Mutational analysis of a nanobody against a Shewanella methyltransferase domain protein

The target is a methyltransferase type 11 domain-containing protein from Shewanella.

Target sequence: MFNDTKVLVPRSWSQLPNGAQIKASVEQELESWWPKVFGYHMLSLGPLSAELNMPGLPIGRQFSLFDGDGASLRADFNALPIQNGVIDAVVMNMLLEFEHDPYKLLRETDRVLISGGYLFIVGFNPLSPAFIGKALPKYQDKLPWCGRFFTPSRVKDWLGLLGYQVVADERIIHHHLLSEMRSESIWQNALKAWLPGTGSVYLIVARKLETPLTPIHERQKVRQPNWAQAPTAGRTSFKNDTSEHK

Starting nanobody, numbered sequentially: EVQLVESGGGLVEAGGSLRLSCVASGLTYPPDEMAWFRQVPGQEREFVSHINSDGGSTYYADSVKGRFTISRDNAKNAMYLQMNELKPDDTAVYYCAAVYLPLESPYEPEYYSFWGQGTQVTVSS

The predicted pose of the binder on its target:
């Protein structure tokens, strides 16, 4: 476990106000995405991502990574011990808000993500009622308000610099999170209807665009990791399987 | 449940040769990285050699380079270490290790998920 002088960071959904409800809402929003994500390796960055249930994900090699007990692999987010371009999907939950250099984290994530791979980013929206907690002395030093909230637009700008295509930009919860979130209230429904962009939690789904390649006499393809070549058994045969197996 | 079983250890005179085998069972996929580590009692495990999933990338610790050869047979779910020109300093328990993750630095033991029980290699002077 790292003992560096880090800002207070969440280690479990239970440490967040309304954490269980947020986790359930995130899981529900992601549920339709998992069947679309194919490949060999799924990476869950951070302890909150590691707690997510991912029903319907067809990827068998699922790993969590953070510097703490319970991780599949303990490592620094800024120096992932993973080869370039071998991870098919990455999910991160409430991670950018608590990193010293979130763009460096995204660059390292980009390094390991395969061309055409999925990146799922869940975070706190400063353009929301939840941002009130950063202005109040009672809350500003507590999770999650002690973190730096980035607008979905700022995150999308970073992804654009890295060459990603944003395929979804959703708001999950319209609640200030300063008190218990029970069931949807008339205020939550009104805010959702009139100012939908003010949801307290965002989900951004992005795909890593293929790097343009000068055509050779071979077919232009999404870059394949080495494992797709060496074990050419039937698991990867559906995608251009005659051309990929050669 | 992945299980790794080493074999081929034993007593040999200096200058001799041994061939270690590691047979894996319970595999869903070929491991992305497989490696040999060795340990002398009272010391930390030392990296010996590594081979990736298709056998195209091998790496050796400097102390064994030129003397040891790693190979892999995915059809038999097996990995081998041919050890030639053995020295007394090669005496250790040799462990097979594997992981389902393409590693940037395959020489760190903490990045491997599956381990064998080890086989003793003793080189007499």
């Amino acid at each position: 476990m790292f003992n560096d002088t880090k800002v207070l960071v969440p280690r479990s959904w239970s440490q967040l106000p309304n954490g269980a409800q947020i986790k359930a809402s995130v899981e529900q929003e992601l549920e339709s995405w998992w069947p679309k994500v194919f490949g060999y390796h799924m990476l869950s960055l951070g302890p909150l991502s590691a707690e997510l249930n991912m029903p319907g994900l067809p990827i068998g090699r699922q790993f969590s990574l953070f510097d703490g007990d319970g991780a599949s692999l303990r490592a620094d987010f800024n120096a992932l011990p993973i080869q370039n371009g071998v991870i098919d999907a990455v999910v991160m939950n409430m991670l950018l808000e608590f990193e010293h250099d979130p763009y460096k984290l995204l660059r390292e994530t980009d390094r390991v993500l395969i061309s055409g791979g999925y990146l799922f980013i869940v975070g706190f929206n400063p353009l929301s009622p939840a941002f009130i907690g950063k202005a109040l002395p009672k809350y500003q030093d507590k999770l999650p308000w002690c973190g730096r909230f980035f607008t979905p637009s700022r995150v999308k700008d970073w992804l654009g610099l890295l060459g990603y295509q944003v395929v979804a930009d959703e708001r999950i919860i319209h609640h200030h999170l300063l008190s218990e979130m029970r069931s949807e209230s008339i205020w939550q429904n009104a805010l959702k209807a009139w100012l939908p962009g003010t949801g307290s939690v965002y989900l951004i789904v992005a795909r890593k665009l293929e790097t343009p390649l000068t055509p050779i006499h071979e077919r232009q393809k999404v870059r394949q990791p080495n494992w797709a070549q060496a074990p050419t058994a039937g698991r990867t045969s559906f995608k251009n399987d005659t051309s990929e197996h050669k | 449940e992945v299980q790794l079983v080493e074999s081929g250890g034993g007593l040999v005179e200096a200058g001799g040769s041994l061939r270690l085998s590691c047979v894996a069972s319970g595999l869903t996929y070929p491991p992305d990285e497989m490696a040999w580590f060795r340990q002398v009692p009272g010391q930390e495990r030392e990296f010996v050699s590594h081979i990736n999933s298709d056998g195209g990338s091998t790496y050796y610790a400097d102390s064994v380079k030129g003397r040891f050869t790693i190979s892999r047979d995915n059809a038999k779910n097996a990995m081998y270490l041919q050890m030639n020109e053995l020295k007394p300093d090669d005496t250790a328990v040799y462990y097979c290790a594997a992981v389902y993750l393409p590693l940037e630095s395959p020489y760190e033991p903490e990045y491997y998920s599956f381990w064998g029980q080890g086989t003793q290699v003793t080189v007499s002077s």

Nothing here is measured in an assay; all structures and effects on binding are computed predictions.

The first mutant, L103S, changes a leucine in the binder's CDR3 whose backbone hydrogen-bonds to target Gln83. In silico, the mutation should lower affinity, so the starting design remains the baseline. The mutant cannot be placed reliably on the target. Since serine could make the same backbone bond, the loss may reflect a need for leucine's shape or hydrophobicity.

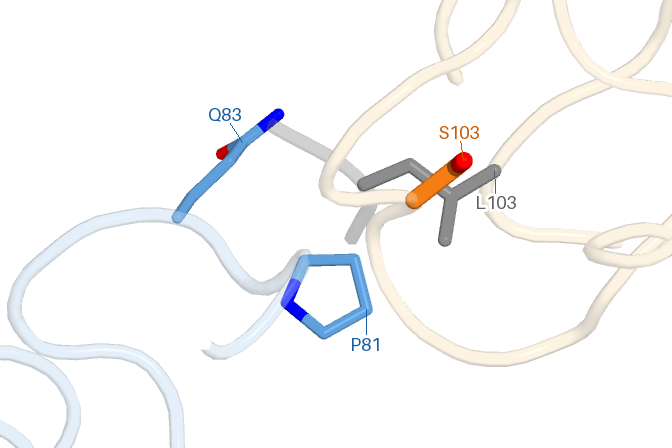
L103S beside target Pro81 and Gln83, with the old side chain in gray, the new one in orange and target residues in blue. These views use one predicted model apiece and draw its polar contacts as dashes; a bond that most other predictions lack is treated as absent in the text.

E110K reverses the charge of a CDR3 residue that grazes target Leu73. The prediction is enhanced binding, and this mutant becomes the baseline. Lys110 only brushes target Arg74, but the binder shifts and its Ser113 gains a hydrogen bond to the backbone of target Ser72. Binder Glu33 loses its hydrogen bond to target Gln83, and binder Glu104 stops packing against target Pro81. These exchanges do not clearly explain the gain.

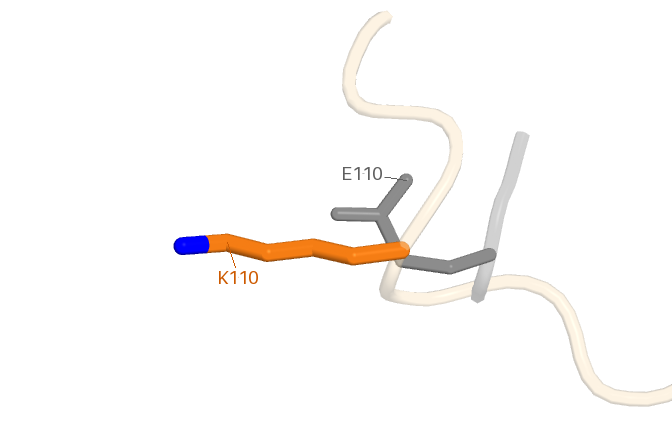
E110K, with no target residue near enough to be drawn.

Y29S+Y111L replaces two binder tyrosines. Tyr29 in CDR1 lies against target Gly60 and Arg61 and hydrogen-bonds to the Gly60 backbone, while Tyr111 in CDR3 rests on target Leu73 and Pro81. In this mutant, the modelled interaction is weakened, and the pair is dropped. Ser29 scarcely reaches Arg61, and Leu111 keeps only Pro81. The shifted binder gains packing on target Arg61 and Arg74 through other residues, but loses its Ser113 hydrogen bond and the salt bridge from its Glu104 to target Arg111. Either smaller side chain could be responsible.

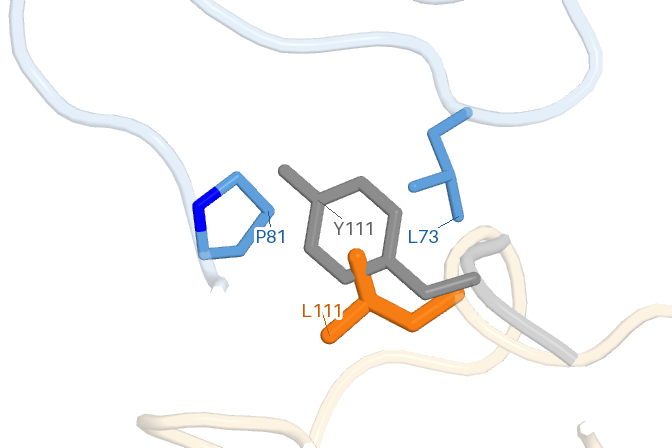
Y111L beside target Leu73 and Pro81.

L103M puts methionine at the binder position whose backbone bonds to target Gln83. With it in place, the binder is expected to bind far worse, and the baseline stands. No dependable binding geometry emerges. Methionine is hydrophobic and similar in size to leucine, which suggests that leucine's branched shape matters.

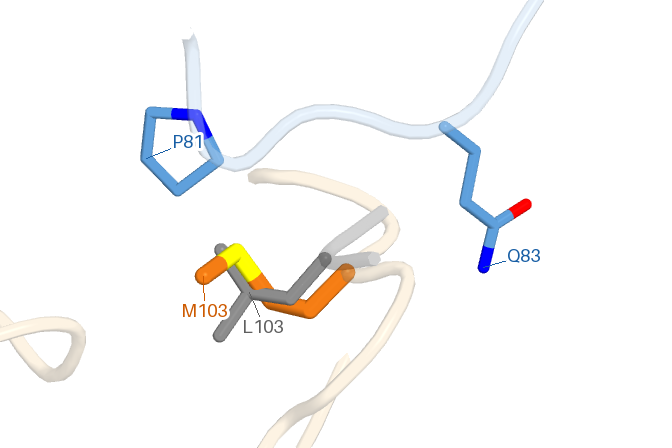
L103M beside target Pro81 and Gln83.

Y29L removes the ring and hydroxyl of the binder tyrosine that contacts target Gly60 and Arg61. Against the baseline, it likely ties on predicted binding, and it is not kept. Leu29 lies against both residues without the hydrogen bond, and a shift brings binder Tyr100 onto target Arg61. The bond to Gly60 therefore appears dispensable.

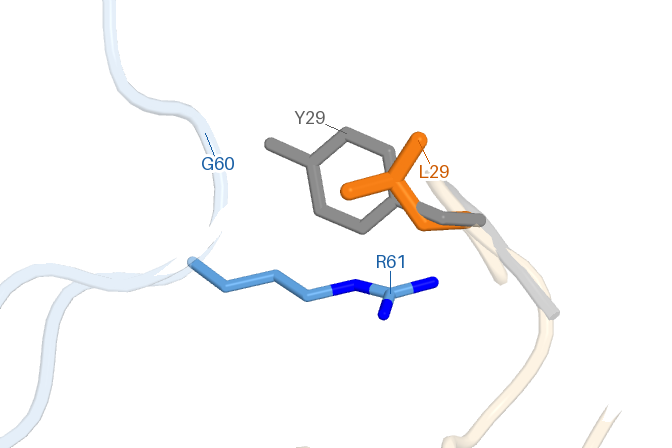
Y29L beside target Gly60 and Arg61.

Y100L changes a CDR3 tyrosine that rests on target Phe63. In silico, it should not alter affinity, and Tyr100 stays. Leu100 contacts both Phe63 and Arg61 of the target, so an aliphatic side chain seems able to supply the hydrophobic contact in this baseline.

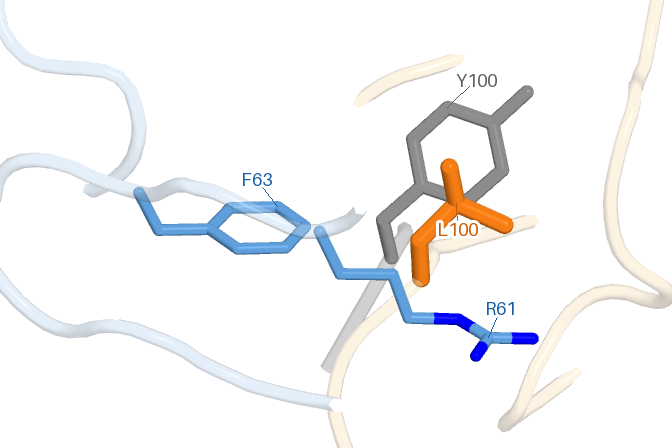
Y100L beside target Arg61 and Phe63.

Y100F keeps the ring that meets target Phe63 and removes only the hydroxyl. The prediction is essentially unchanged binding, and the mutation is not adopted. Phe100 lies against target Arg61 and Phe63, and its backbone hydrogen-bonds to target His41. The shifted binder regains the Glu33 bond to target Gln83, but loses its Ser113 bond and the packing of its Tyr29 against target Gly60. These changes may roughly cancel.

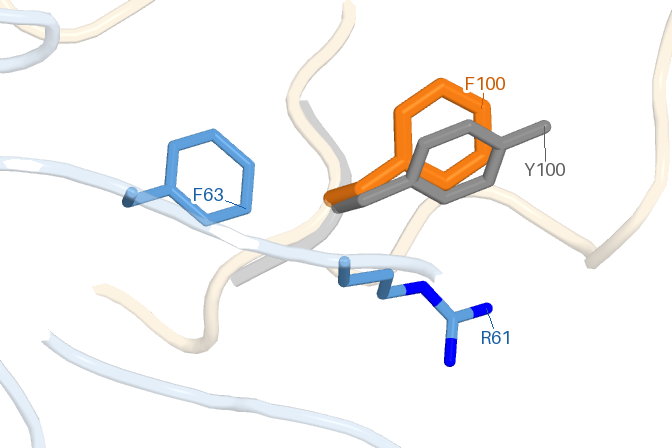
Y100F beside target Arg61 and Phe63.

D32G deletes a CDR1 side chain that hydrogen-bonds to target His41 and forms a salt bridge with target Arg61. In this mutant, the computed interaction is weakened, so Asp32 is retained. The mutant's position on the target is uncertain. Losing the carboxylate probably removes a polar anchor, and glycine may also loosen the loop.

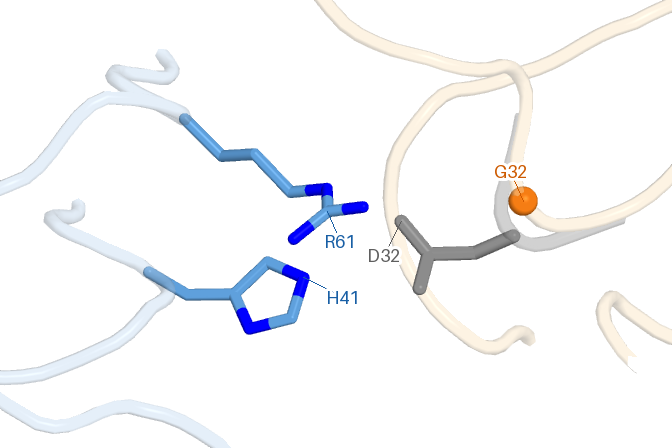
D32G beside target His41 and Arg61.

Y29H puts a smaller, polar ring where binder Tyr29 meets target Gly60 and Arg61. With it in place, the binder is expected to bind about as well, and the baseline is unchanged. In a shifted pose, His29 lies against Arg61 and hydrogen-bonds to it. Tyrosine, leucine and histidine all cover this arginine, which may be the main requirement at the position.

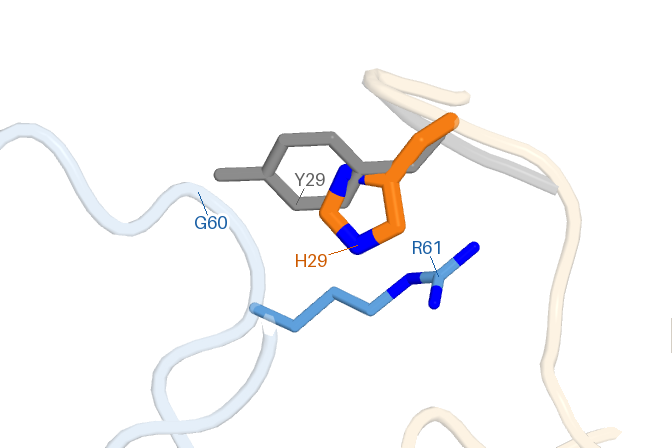
Y29H beside target Gly60 and Arg61.

Y59M+L101G alters Tyr59 in CDR2, which has no consistent target contact, and Leu101 in CDR3, which sits against target Phe63, Leu73 and Ile82. Against the baseline, the pair likely wins on predicted binding by a wide margin, and both mutations are carried forward. Met59 also lacks a consistent contact, and Gly101 only grazes Phe63. The binder shifts, however, bringing its Val99, Tyr100 and Pro102 onto target Leu73, Ser72 and Phe63, respectively. Its Tyr29 stops packing against target Gly60, and its Pro102 against target Gln83. Glycine may let the neighboring residues settle closer to the target, although neither mutation is tested alone.

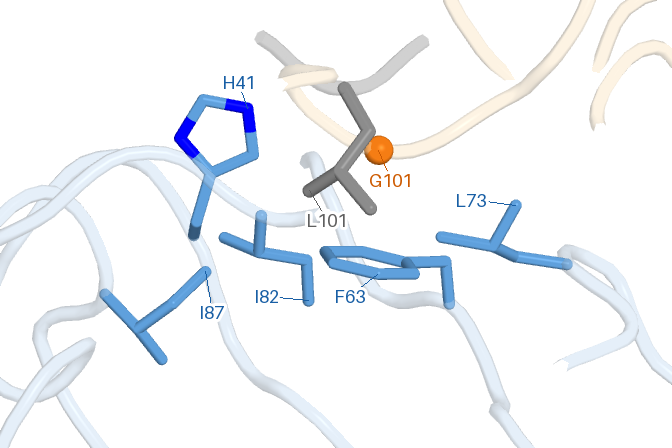
L101G among target His41, Phe63, Leu73, Ile82 and Ile87.

L103Y+Y111A changes two CDR3 residues that now both rest on target Leu73 and Pro81, with Leu103 still bonded through its backbone to target Gln83. In silico, the pair should lower affinity sharply, and it is discarded. The mutant yields no trustworthy complex. Tyrosine may crowd the shared patch while alanine leaves part of it bare, but their effects cannot be separated here.

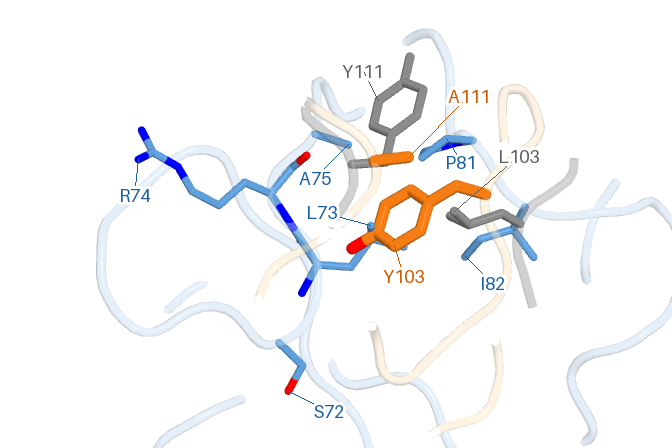
L103Y+Y111A among target Ser72, Leu73, Arg74, Ala75, Pro81 and Ile82.

L103W places a bulky indole where binder Leu103 meets target Leu73, Pro81 and Gln83. The prediction is greatly reduced binding, and the baseline holds. No reliable placement is found. Serine, methionine and tryptophan each fare worse than leucine, which points to a requirement for close steric fit beyond hydrophobicity alone.

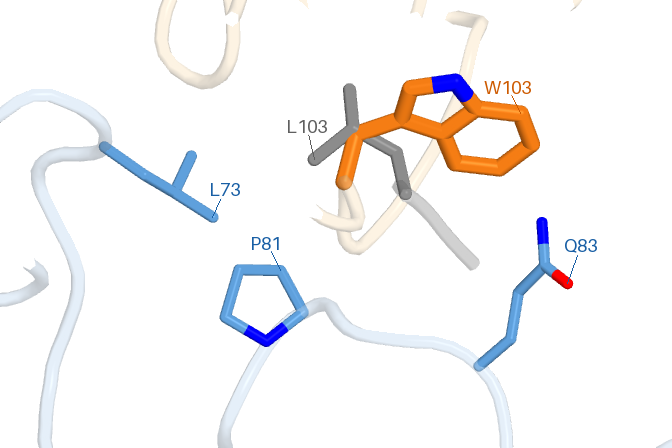
L103W beside target Leu73, Pro81 and Gln83.

Y111N substitutes a short amide for the binder ring covering target Leu73 and Pro81. In this mutant, the modelled interaction is severely weakened, and Tyr111 is kept. New contacts cannot be assigned with confidence. Asparagine is probably too small and polar for this nonpolar patch, consistent with the losses in both double mutants that shrink Tyr111.

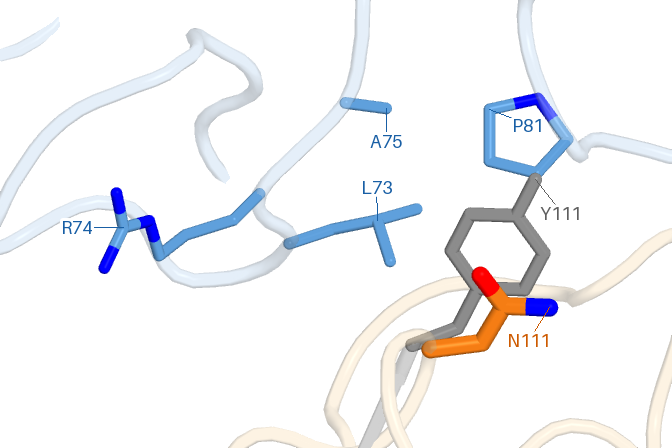
Y111N beside target Leu73, Arg74, Ala75 and Pro81.

F114Y adds a hydroxyl to a CDR3 phenylalanine that has no persistent target contact. With it in place, the binder is expected to bind better, and the mutant becomes the baseline. Tyr114 lightly touches target Ala71 and Ser72, the pose shifts, and binder Asp32 loses its salt bridge to target Arg61. A more polar ring may suit the rim of the interface, but such slight contacts leave the gain largely unexplained.

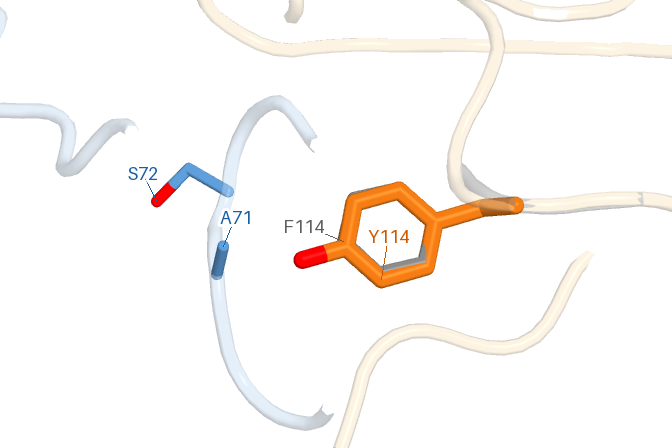
F114Y beside target Ala71 and Ser72.

Y100F+G101S changes binder Tyr100, which lies against target Phe63 and Ser72, and binder Gly101, which skims Phe63. Against the baseline, the pair likely loses heavily on predicted binding, and it is not kept. The binder adopts a different pose, with its Ser101 against target Phe63 and its Phe100 only brushing target His41 and Phe63. Y100F alone is neutral in the earlier baseline, so a side chain at position 101 may be displacing the loop. The Tyr100 hydroxyl could also matter more now that this residue meets Ser72.

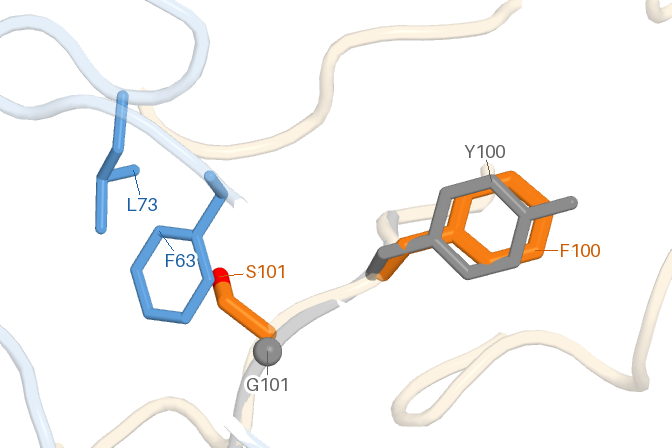
Y100F+G101S beside target Phe63 and Leu73.

The best design overall carries Y59M+L101G+E110K+F114Y. It is predicted to bind far better than the starting nanobody, and its interface is modelled with confidence.

Final sequence: EVQLVESGGGLVEAGGSLRLSCVASGLTYPPDEMAWFRQVPGQEREFVSHINSDGGSTMYADSVKGRFTISRDNAKNAMYLQMNELKPDDTAVYYCAAVYGPLESPYEPKYYSYWGQGTQVTVSS

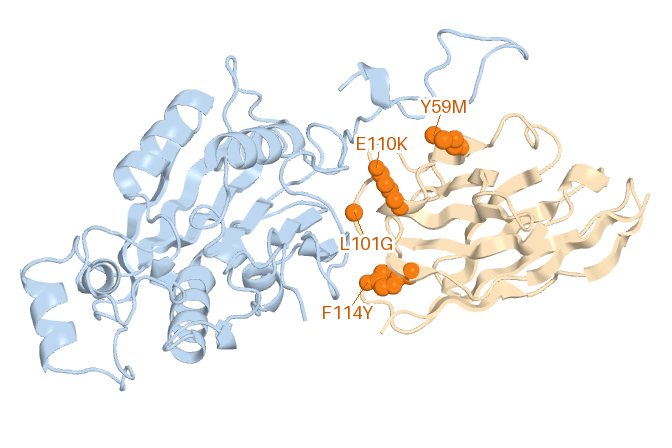
The final complex, with the target in pale blue, the binder in pale orange and the side chains that differ from the start as orange spheres.

The predictions favor a binder whose CDR3 lies closely over the target's nonpolar surface. Binder Val99 and Tyr100 cover target Leu73 and Phe63, while binder Pro102 nestles against target His41, Phe63, Val86 and Ile87. The backbone of binder residues 102 to 104 hydrogen-bonds to target Gln83 and Pro81, and binder Glu104 pairs with target Arg111, although positions 99, 102 and 104 are untested by mutation. The clearest preferences in the binder are branched leucine at 103 and a large ring at 111. In CDR1, the predictions favor Asp32, which keeps its bond to target His41, and accept several side chains at 29 that can cover target Arg61. They also favor binder Gly101 together with Met59, plus Lys110 and Tyr114 at the rim. The changes to avoid are replacing Leu103, shrinking Tyr111, removing the Asp32 side chain and combining Phe100 with Ser101.